# Mutating a nanobody against ribosomal protein uS8

A leucine on a lysine-rich face of the target touched all three binding loops of the starting nanobody. The target was small ribosomal subunit protein uS8 from the Microgenomates group. All structures and binding changes here were computed from modelled interfaces, and none was measured.

Target sequence: MVVTDPIADFLIRIKNGYLARKDLVVMPSSKIKENLAAVLVKERFLKSSKVKTEKSKVKGSEIKILVVALKYERKRPVLSEVKRISKPGVRIYTKMKNIPEVRRGQRGLTIVSTSQGLMTHQEAKKKKQGGEIICQIW

Starting nanobody: QVQLVQSGGGLVQAGGSLRLSCAASVRTIPIVSMGWYRQAPGKQRELVADIIVDGGPYYADSGKGRFTISRDNAKNTVYLQMNRLKPEDTAVYYCHADFMDPSQPEAWGQGTQVTVSS

The two are predicted to dock like this:
Amino acid sequence: MVVTDPIADFLIRIKNGYLARKDLVVMPSSKIKENLAAVLVKERFLKSSKVKTEKSKVKGSEIKILVVALKYERKRPVLSEVKRISKPGVRIYTKMKNIPEVRRGQRGLTIVSTSQGLMTHQEAKKKKQGGEIICQIW
Amino acid sequence: QVQLVQSGGGLVQAGGSLRLSCAASVRTIPIVSMGWYRQAPGKQRELVADIIVDGGPYYADSGKGRFTISRDNAKNTVYLQMNRLKPEDTAVYYCHADFMDPSQPEAWGQGTQVTVSS
Repeated sequence: MVVTDPIADFLIRIKNGYLARKDLVVMPSSKIKENLAAVLVKERFLKSSKVKTEKSKVKGSEIKILVVALKYERKRPVLSEVKRISKPGVRIYTKMKNIPEVRRGQRGLTIVSTSQGLMTHQEAKKKKQGGEIICQIW
Repeated sequence: QVQLVQSGGGLVQAGGSLRLSCAASVRTIPIVSMGWYRQAPGKQRELVADIIVDGGPYYADSGKGRFTISRDNAKNTVYLQMNRLKPEDTAVYYCHADFMDPSQPEAWGQGTQVTVSS
């Protein structure tokens, strides 16, 4: 399957996994999805992630899959919502000082793609980095 | 430790069918994949089929079109339906599980003998 927006694909699969109360979510892996998963694990929106190589239905080939363990606290999903901000064909950039905040007092984050890689808005602010606003999660 | 308990197997005539089952112990450790391997006398253990959580099944050529793997997530159980069995399918069949935590060793069932007579 050709995925034109792997970030959106990742976010949708995670949200659907939480809605279905799954323990694990499986998807085709890509470097950007692996990096996103790592940020979300660090920020405690995911429990863990693992890349596994599997045999393809095409004989003699292998594919990488990303397995993500979802996190629940007191039987409730730790992630309520995801919002894709910047998309292929509609890129949204901001300077460090203009990175939008998720509502005050709520557990949430904005993920930014900078020249130094994917990071949270808080981390980008500390490093004085602006960049592309990828998504918001709460 | 996760234990895999197998059932099924036995003696069957060529062309017959058998259903193998394998249940994982009741544990909180997430299982990424479950599947079946087999080992005939004097041969190396070989993959027969496996299934990834929420994924589709994979079948080795030896059983393709004759074997069906399925998984019951509520019971942490995997099944192998083997149809049109051949004497070449005679082997010890082992259940296998792989886990989310990389420090958790993969688990193997005790093995069950399948014997297909001509």

Numbering ran sequentially along each chain, without an antibody scheme, and every mutation was in the binder. The leucine, target Leu24, met binder Pro30 in CDR1, Val53 in CDR2 and Met100 in CDR3. Each candidate was built on and compared with the incumbent, the best design so far.

## Val53Leu

Val53 in CDR2 rested against target Leu24. Following Val53Leu, the nanobody was predicted to bind more weakly, and the incumbent stayed. No reliable pose emerged, so crowding by the longer side chain remained only a guess.

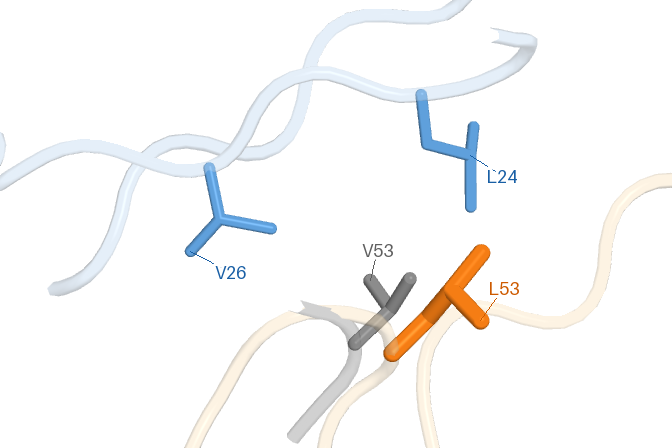
Val53Leu beside target Leu24 and Val26, with the old side chain gray, the new one orange and target residues blue. Only one of the repeated predictions is pictured each time, with dashes for its possible hydrogen bonds; the discussion ignores those that don't recur across predictions.

## Tyr58Phe

Tyr58 in CDR2 lay against target Lys55. The Tyr58Phe change seemed to help in the model, and this candidate became the incumbent. Phenylalanine touched the same lysine, so the contacts did not explain the benefit of removing the hydroxyl.

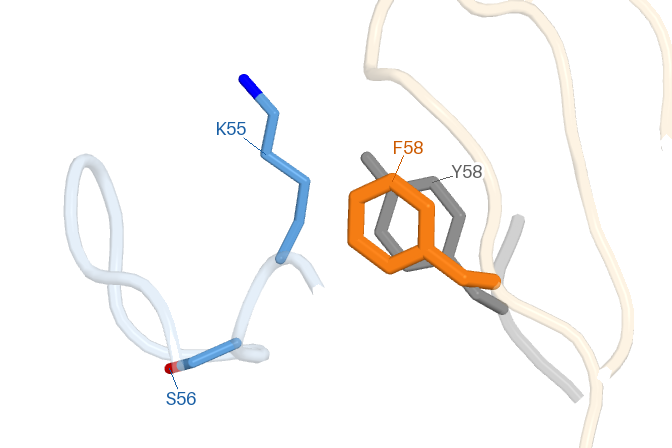
Tyr58Phe with target Lys55 and Ser56.

## Phe58Gly

Phe58Gly removed the ring that leaned on target Lys55. The model suggested that affinity stayed about where it was, and Phe58 was retained. Glycine only grazed target Lys57. The ring's packing may have been worth little, or added backbone freedom may have offset its loss.

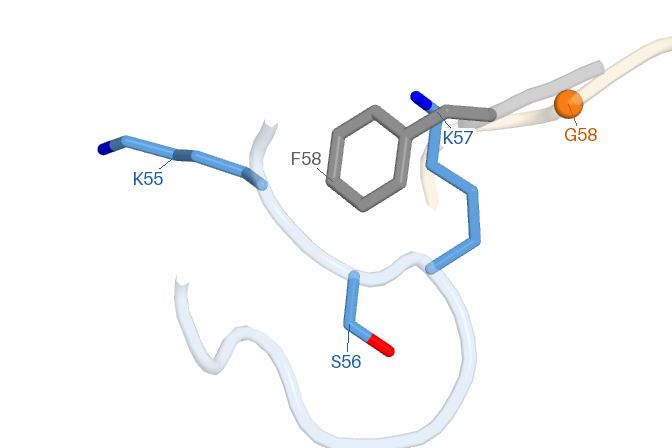
Phe58Gly with target Lys55, Ser56 and Lys57.

## Pro30Leu

Pro30 in CDR1 contacted target Leu24. With Pro30Leu, the nanobody was predicted to bind more strongly, and the mutation was carried forward. Leucine kept that contact and also reached target Asp23, so the longer nonpolar side chain probably covered more of this patch.

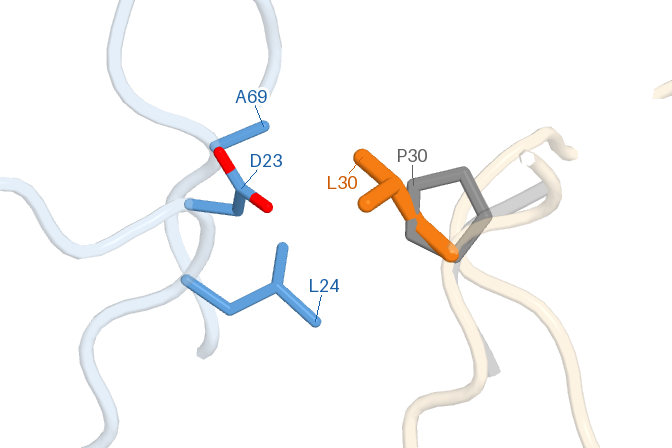
Pro30Leu with target Asp23, Leu24 and Ala69.

## Asp54Ile

Asp54 in CDR2 lay against target Lys22 and formed a salt bridge with it. Asp54Ile appeared to hurt predicted binding badly and was dropped. Isoleucine settled against target Leu24, Val25 and Val26, while binder Ile52 lost its contact with Val26. The new hydrophobic packing apparently could not make up for removing a small acidic residue and disturbing its neighbor.

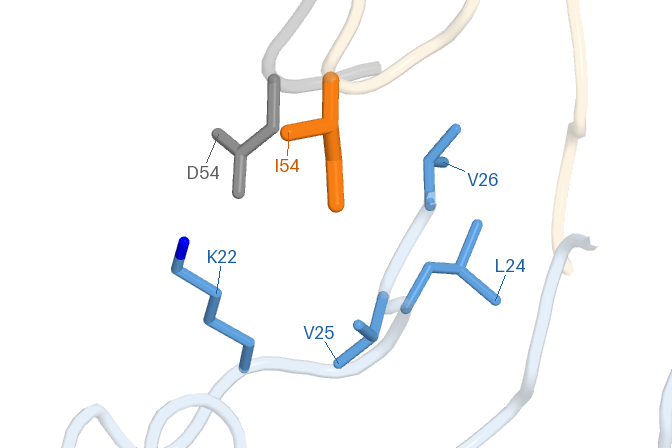
Asp54Ile with target Lys22, Leu24, Val25 and Val26.

## Ser33Gln/Met100Val

Ser33 in CDR1 only brushed target Lys52, whereas Met100 in CDR3 nestled among target Leu24, Ser48, Ser49, Lys50, Val67, Val68 and Ala69. The model put affinity far lower after Ser33Gln/Met100Val, and the incumbent stood. There was no dependable pose. Short, branched valine might have underfilled the methionine's site, or glutamine might have crowded Lys52, but the effects could not be separated.

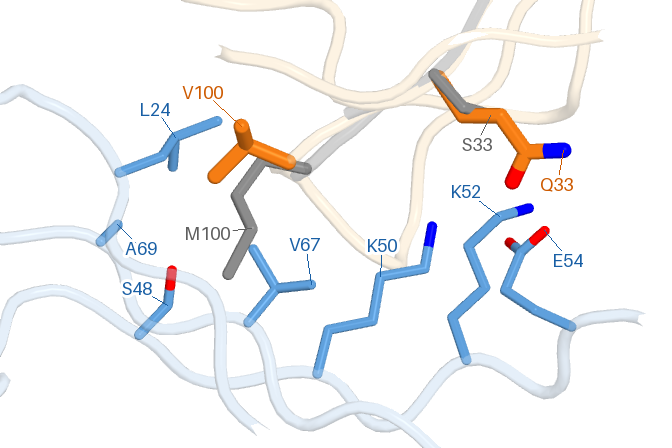
Ser33Gln/Met100Val laid onto the incumbent's pose, with target Leu24, Lys50, Lys52 and Val67 among the residues drawn.

## Asp54Pro

Asp54Pro replaced the CDR2 aspartate paired with target Lys22. This candidate was predicted to bind much more weakly and was set aside. It could not be placed on the target with confidence. Proline removes the charge and constrains the backbone, and either might have unsettled the loop.

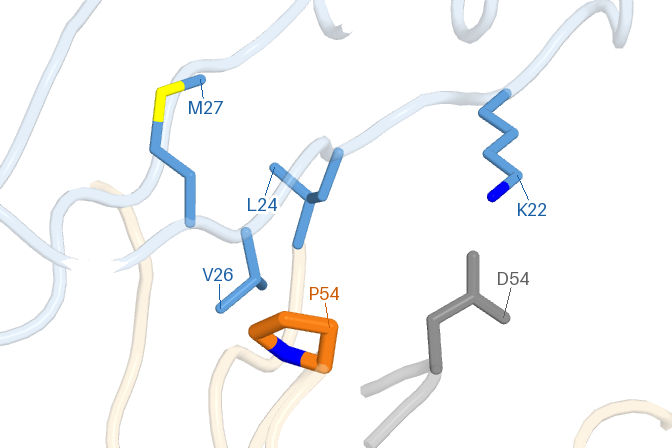
Asp54Pro laid onto the incumbent's pose, with target Lys22, Leu24, Val26 and Met27.

## Met100Trp

Met100 reached across the target strands bearing Leu24, Lys50 and Val67. The Met100Trp change seemed very damaging in the model, so methionine stayed. No trustworthy pose was found. A rigid indole plausibly could not fit where a slender, flexible chain had, a shape requirement also consistent with the valine candidate.

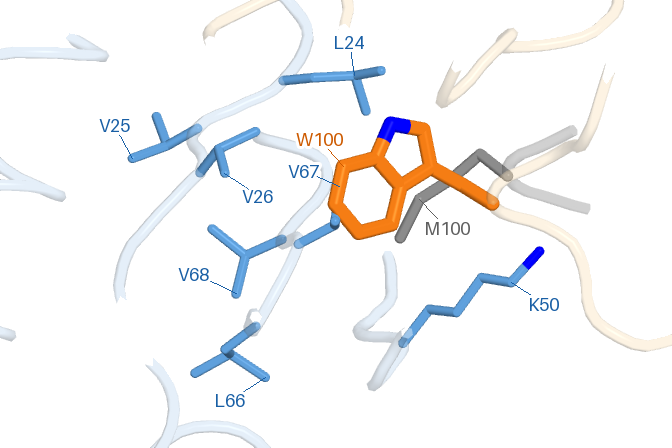
Met100Trp laid onto the incumbent's pose, with target residues including Leu24, Lys50, Val67 and Val68.

## Phe99Gln

Phe99 in CDR3 made a backbone hydrogen bond to target Lys50. The model suggested that Phe99Gln left affinity about unchanged, and it was not adopted. Glutamine kept the bond, although binder Ile52 slipped off target Val26 and binder Met100 off target Val68 and Ala69. The tolerance probably arose because a backbone bond needs no particular side chain.

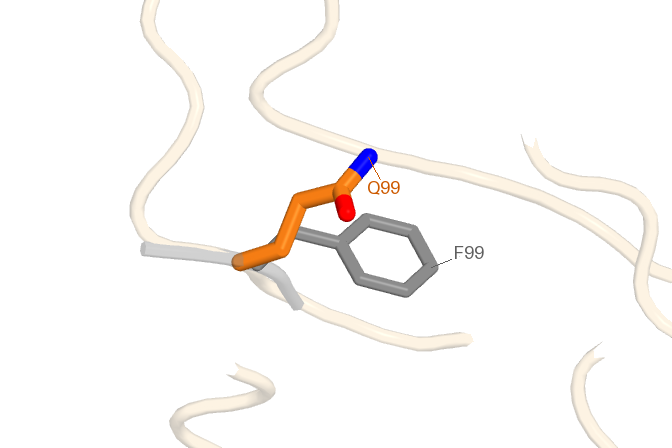
Phe99Gln, with no target residue close enough to be drawn.

## Ile52Leu/Gly56Thr

In CDR2, Ile52 touched target Val26, Glu54 and Ile65, while Gly56 had no steady partner. Following Ile52Leu/Gly56Thr, the nanobody was predicted to bind far more strongly and became the incumbent. Leu52 lay against target Lys52 and Ile65, and Thr56 made no lasting contact.

Target Lys52 also gained a salt bridge from binder Asp50, plus a hydrogen bond and packing from binder Ser33, while binder Asp54 lost its bridge to target Lys22. The gain may have come from enclosing Lys52, since lysine suits nonpolar neighbors along its stem and polar ones at its tip. Neither mutation was tested alone, so the credit belonged to the pair.

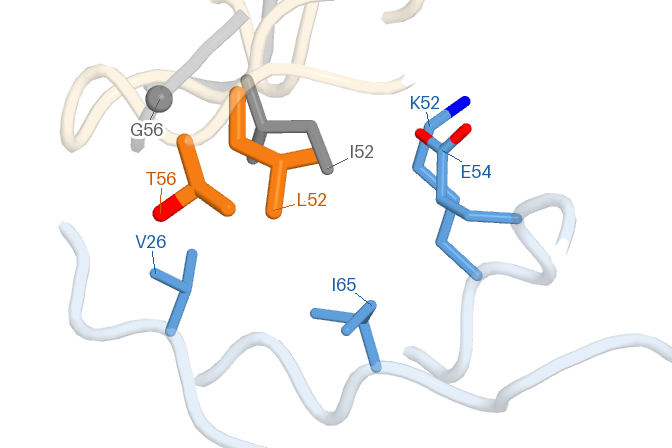
Ile52Leu/Gly56Thr with target Val26, Lys52, Glu54 and Ile65.

## Ile31Pro

Ile31 in CDR1 made only glancing contact with target Leu24. Ile31Pro appeared to hurt computed binding severely and was discarded. Proline had no steady target contact, and the nanobody took a different pose. This position may have mattered mainly for the shape of the loop.

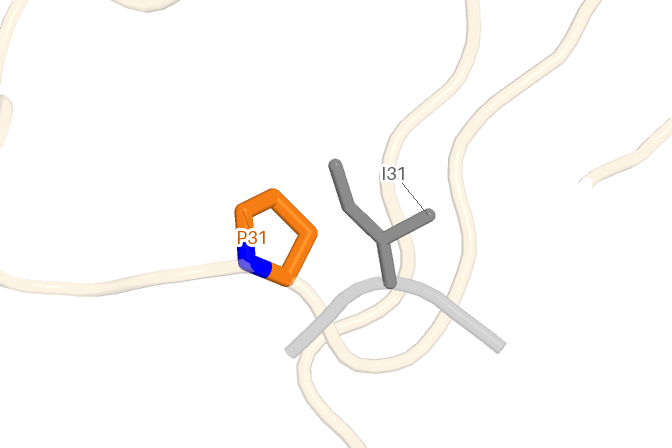
Ile31Pro, with no target residue near enough to be drawn.

## Phe99Tyr

Phe99Tyr added a hydroxyl to the CDR3 residue whose backbone bonded to target Lys50. Modelled affinity remained about where it was, and the incumbent was kept. Tyrosine preserved the hydrogen bond, as glutamine had, again suggesting that the side chain contributed little.

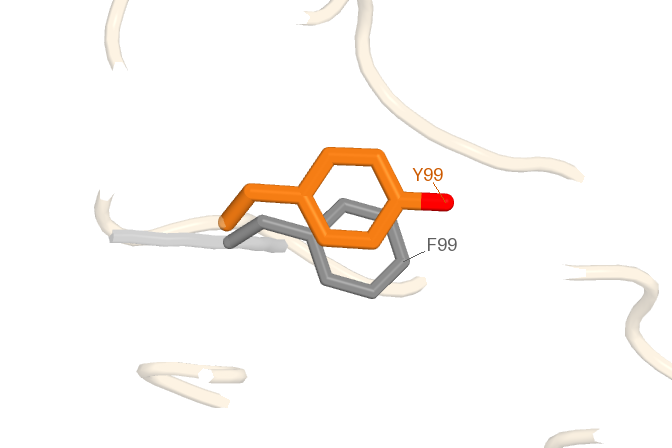
Phe99Tyr, with no target residue within drawing range.

## Leu30Ile/Asp98Ser

Leu30 in CDR1 covered target Asp23 and Leu24, and Asp98 in CDR3 formed salt bridges with target Lys50 and Lys52. After Leu30Ile/Asp98Ser, predicted binding was far weaker, and neither mutation was kept. Ile30 touched only Leu24, and Ser98 offered just a hydrogen bond to Lys50. Binder Ser33 also lost its hydrogen bond to Lys52, and binder Met100 its contact with Leu24. Lost charge pairing and reduced packing could both have contributed.

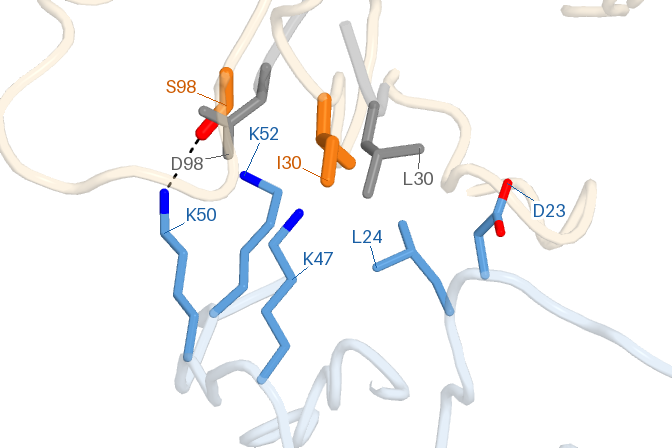
Leu30Ile/Asp98Ser with target Asp23, Leu24, Lys47, Lys50 and Lys52.

## Leu30Ile/Ile31Val

In CDR1, Leu30 lay on target Asp23 and Leu24, and Ile31 skimmed Leu24. The Leu30Ile/Ile31Val change seemed to hurt in the model, and the incumbent remained. Ile30 again missed Asp23, Val31 still skimmed Leu24, and binder Asp61 picked up a contact with target Lys59. Branching nearer the backbone may have shortened the reach of position 30, though an effect of valine could not be excluded.

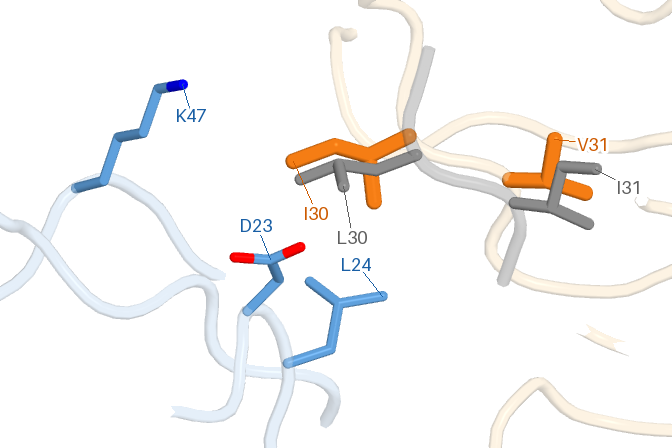
Leu30Ile/Ile31Val with target Asp23, Leu24 and Lys47.

## Asp54Lys

In this incumbent, Asp54 in CDR2 rested on target Val26. The model suggested that Asp54Lys left affinity far lower, so aspartate stayed. No convincing pose resulted. A positive charge near target Lys22 was plausibly unfavorable, but neutral isoleucine and proline had also fared badly. With the salt bridge already gone, aspartate may have served the loop's shape or a broader attraction to this basic surface.

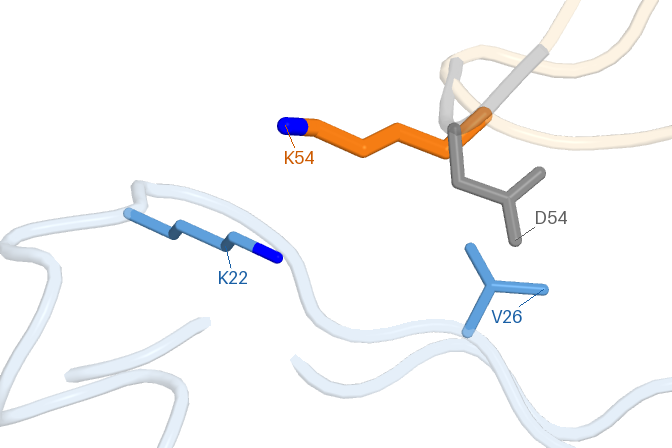
Asp54Lys with target Lys22 and Val26.

## Asp98Gly

Asp98 in CDR3 bridged target Lys50 and Lys52. Following Asp98Gly, the nanobody was expected to bind more weakly, and the mutation was rejected. Glycine held no steady contact with the target. Together with the serine candidate, this suggested that the two lysines favored a carboxylate between them.

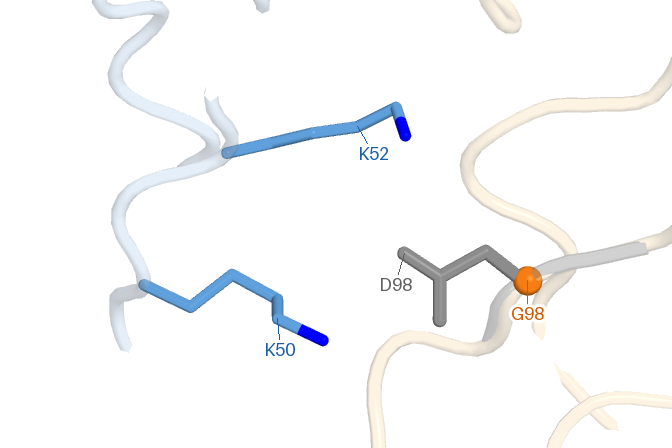
Asp98Gly with target Lys50 and Lys52.

## Pro57Thr/Phe58Tyr

In CDR2, Pro57 had no stable target contact, and Phe58 by then lay against target Glu54. Pro57Thr/Phe58Tyr seemed to do essentially nothing to predicted binding and was not carried forward. Thr57 found no steady partner, and Tyr58 kept the Glu54 contact. The earlier preference for phenylalanine may have depended on its surroundings or been masked here by threonine.

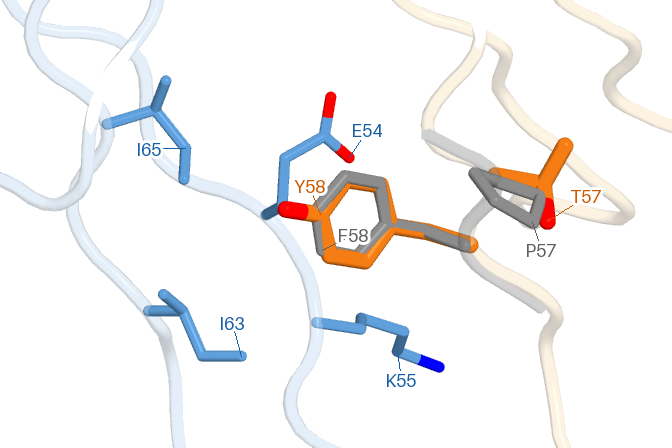
Pro57Thr/Phe58Tyr with target Glu54, Lys55, Ile63 and Ile65.

## Ser33Val

Ser33 in CDR1 sat against target Lys52 and hydrogen-bonded to it. The model indicated lower affinity with Ser33Val, and serine was retained. Valine made only faint contact with target Lys52 and Glu54, and that lysine lost both its salt bridge with binder Asp50 and its packing with binder Leu52. The small hydroxyl side chain probably helped hold the lysine where its other partners could reach it.

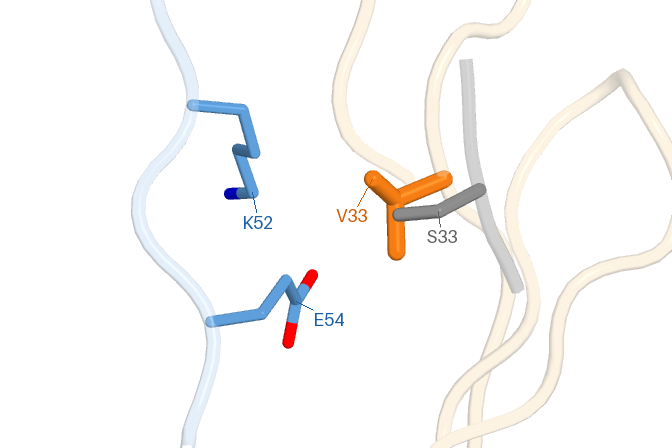
Ser33Val with target Lys52 and Glu54.

## The final design and what the target favored

The best design was the incumbent established by Ile52Leu/Gly56Thr. It carried Pro30Leu/Ile52Leu/Gly56Thr/Tyr58Phe, had a confidently modelled interface, and was predicted to bind far more strongly than the start.

Final nanobody: QVQLVQSGGGLVQAGGSLRLSCAASVRTILIVSMGWYRQAPGKQRELVADILVDGTPFYADSGKGRFTISRDNAKNTVYLQMNRLKPEDTAVYYCHADFMDPSQPEAWGQGTQVTVSS

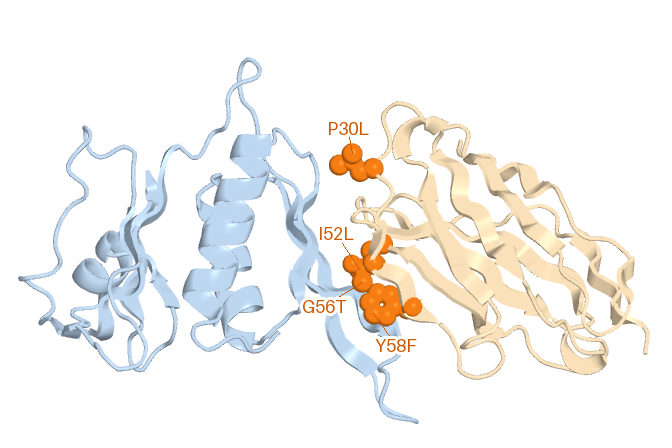
The whole final complex, with the target pale blue, the binder pale orange and the side chains that differ from the start as orange spheres.

The predictions favored a binder that surrounded target Lys52, using a small hydrogen-bonding residue at binder position 33, acids at 50 and 98, and leucine at 52, which was tested only alongside Thr56. Binder Asp98 also paired with target Lys50. Around target Leu24, they favored nonpolar side chains of particular shapes: leucine at binder position 30, compact valine at 53, and flexible methionine at 100 reaching across the strands. Aspartate remained preferred at binder position 54 even without its salt bridge.

Binder position 99, which bonded through its backbone, tolerated both replacements, and 58 was fairly permissive, although phenylalanine beat tyrosine when tested alone. The predictions argued against proline at 31 or 54, isoleucine or lysine at 54, extra bulk at 53 or 100, and removing the hydroxyl at 33 or the charge at 98 that met the target's lysines.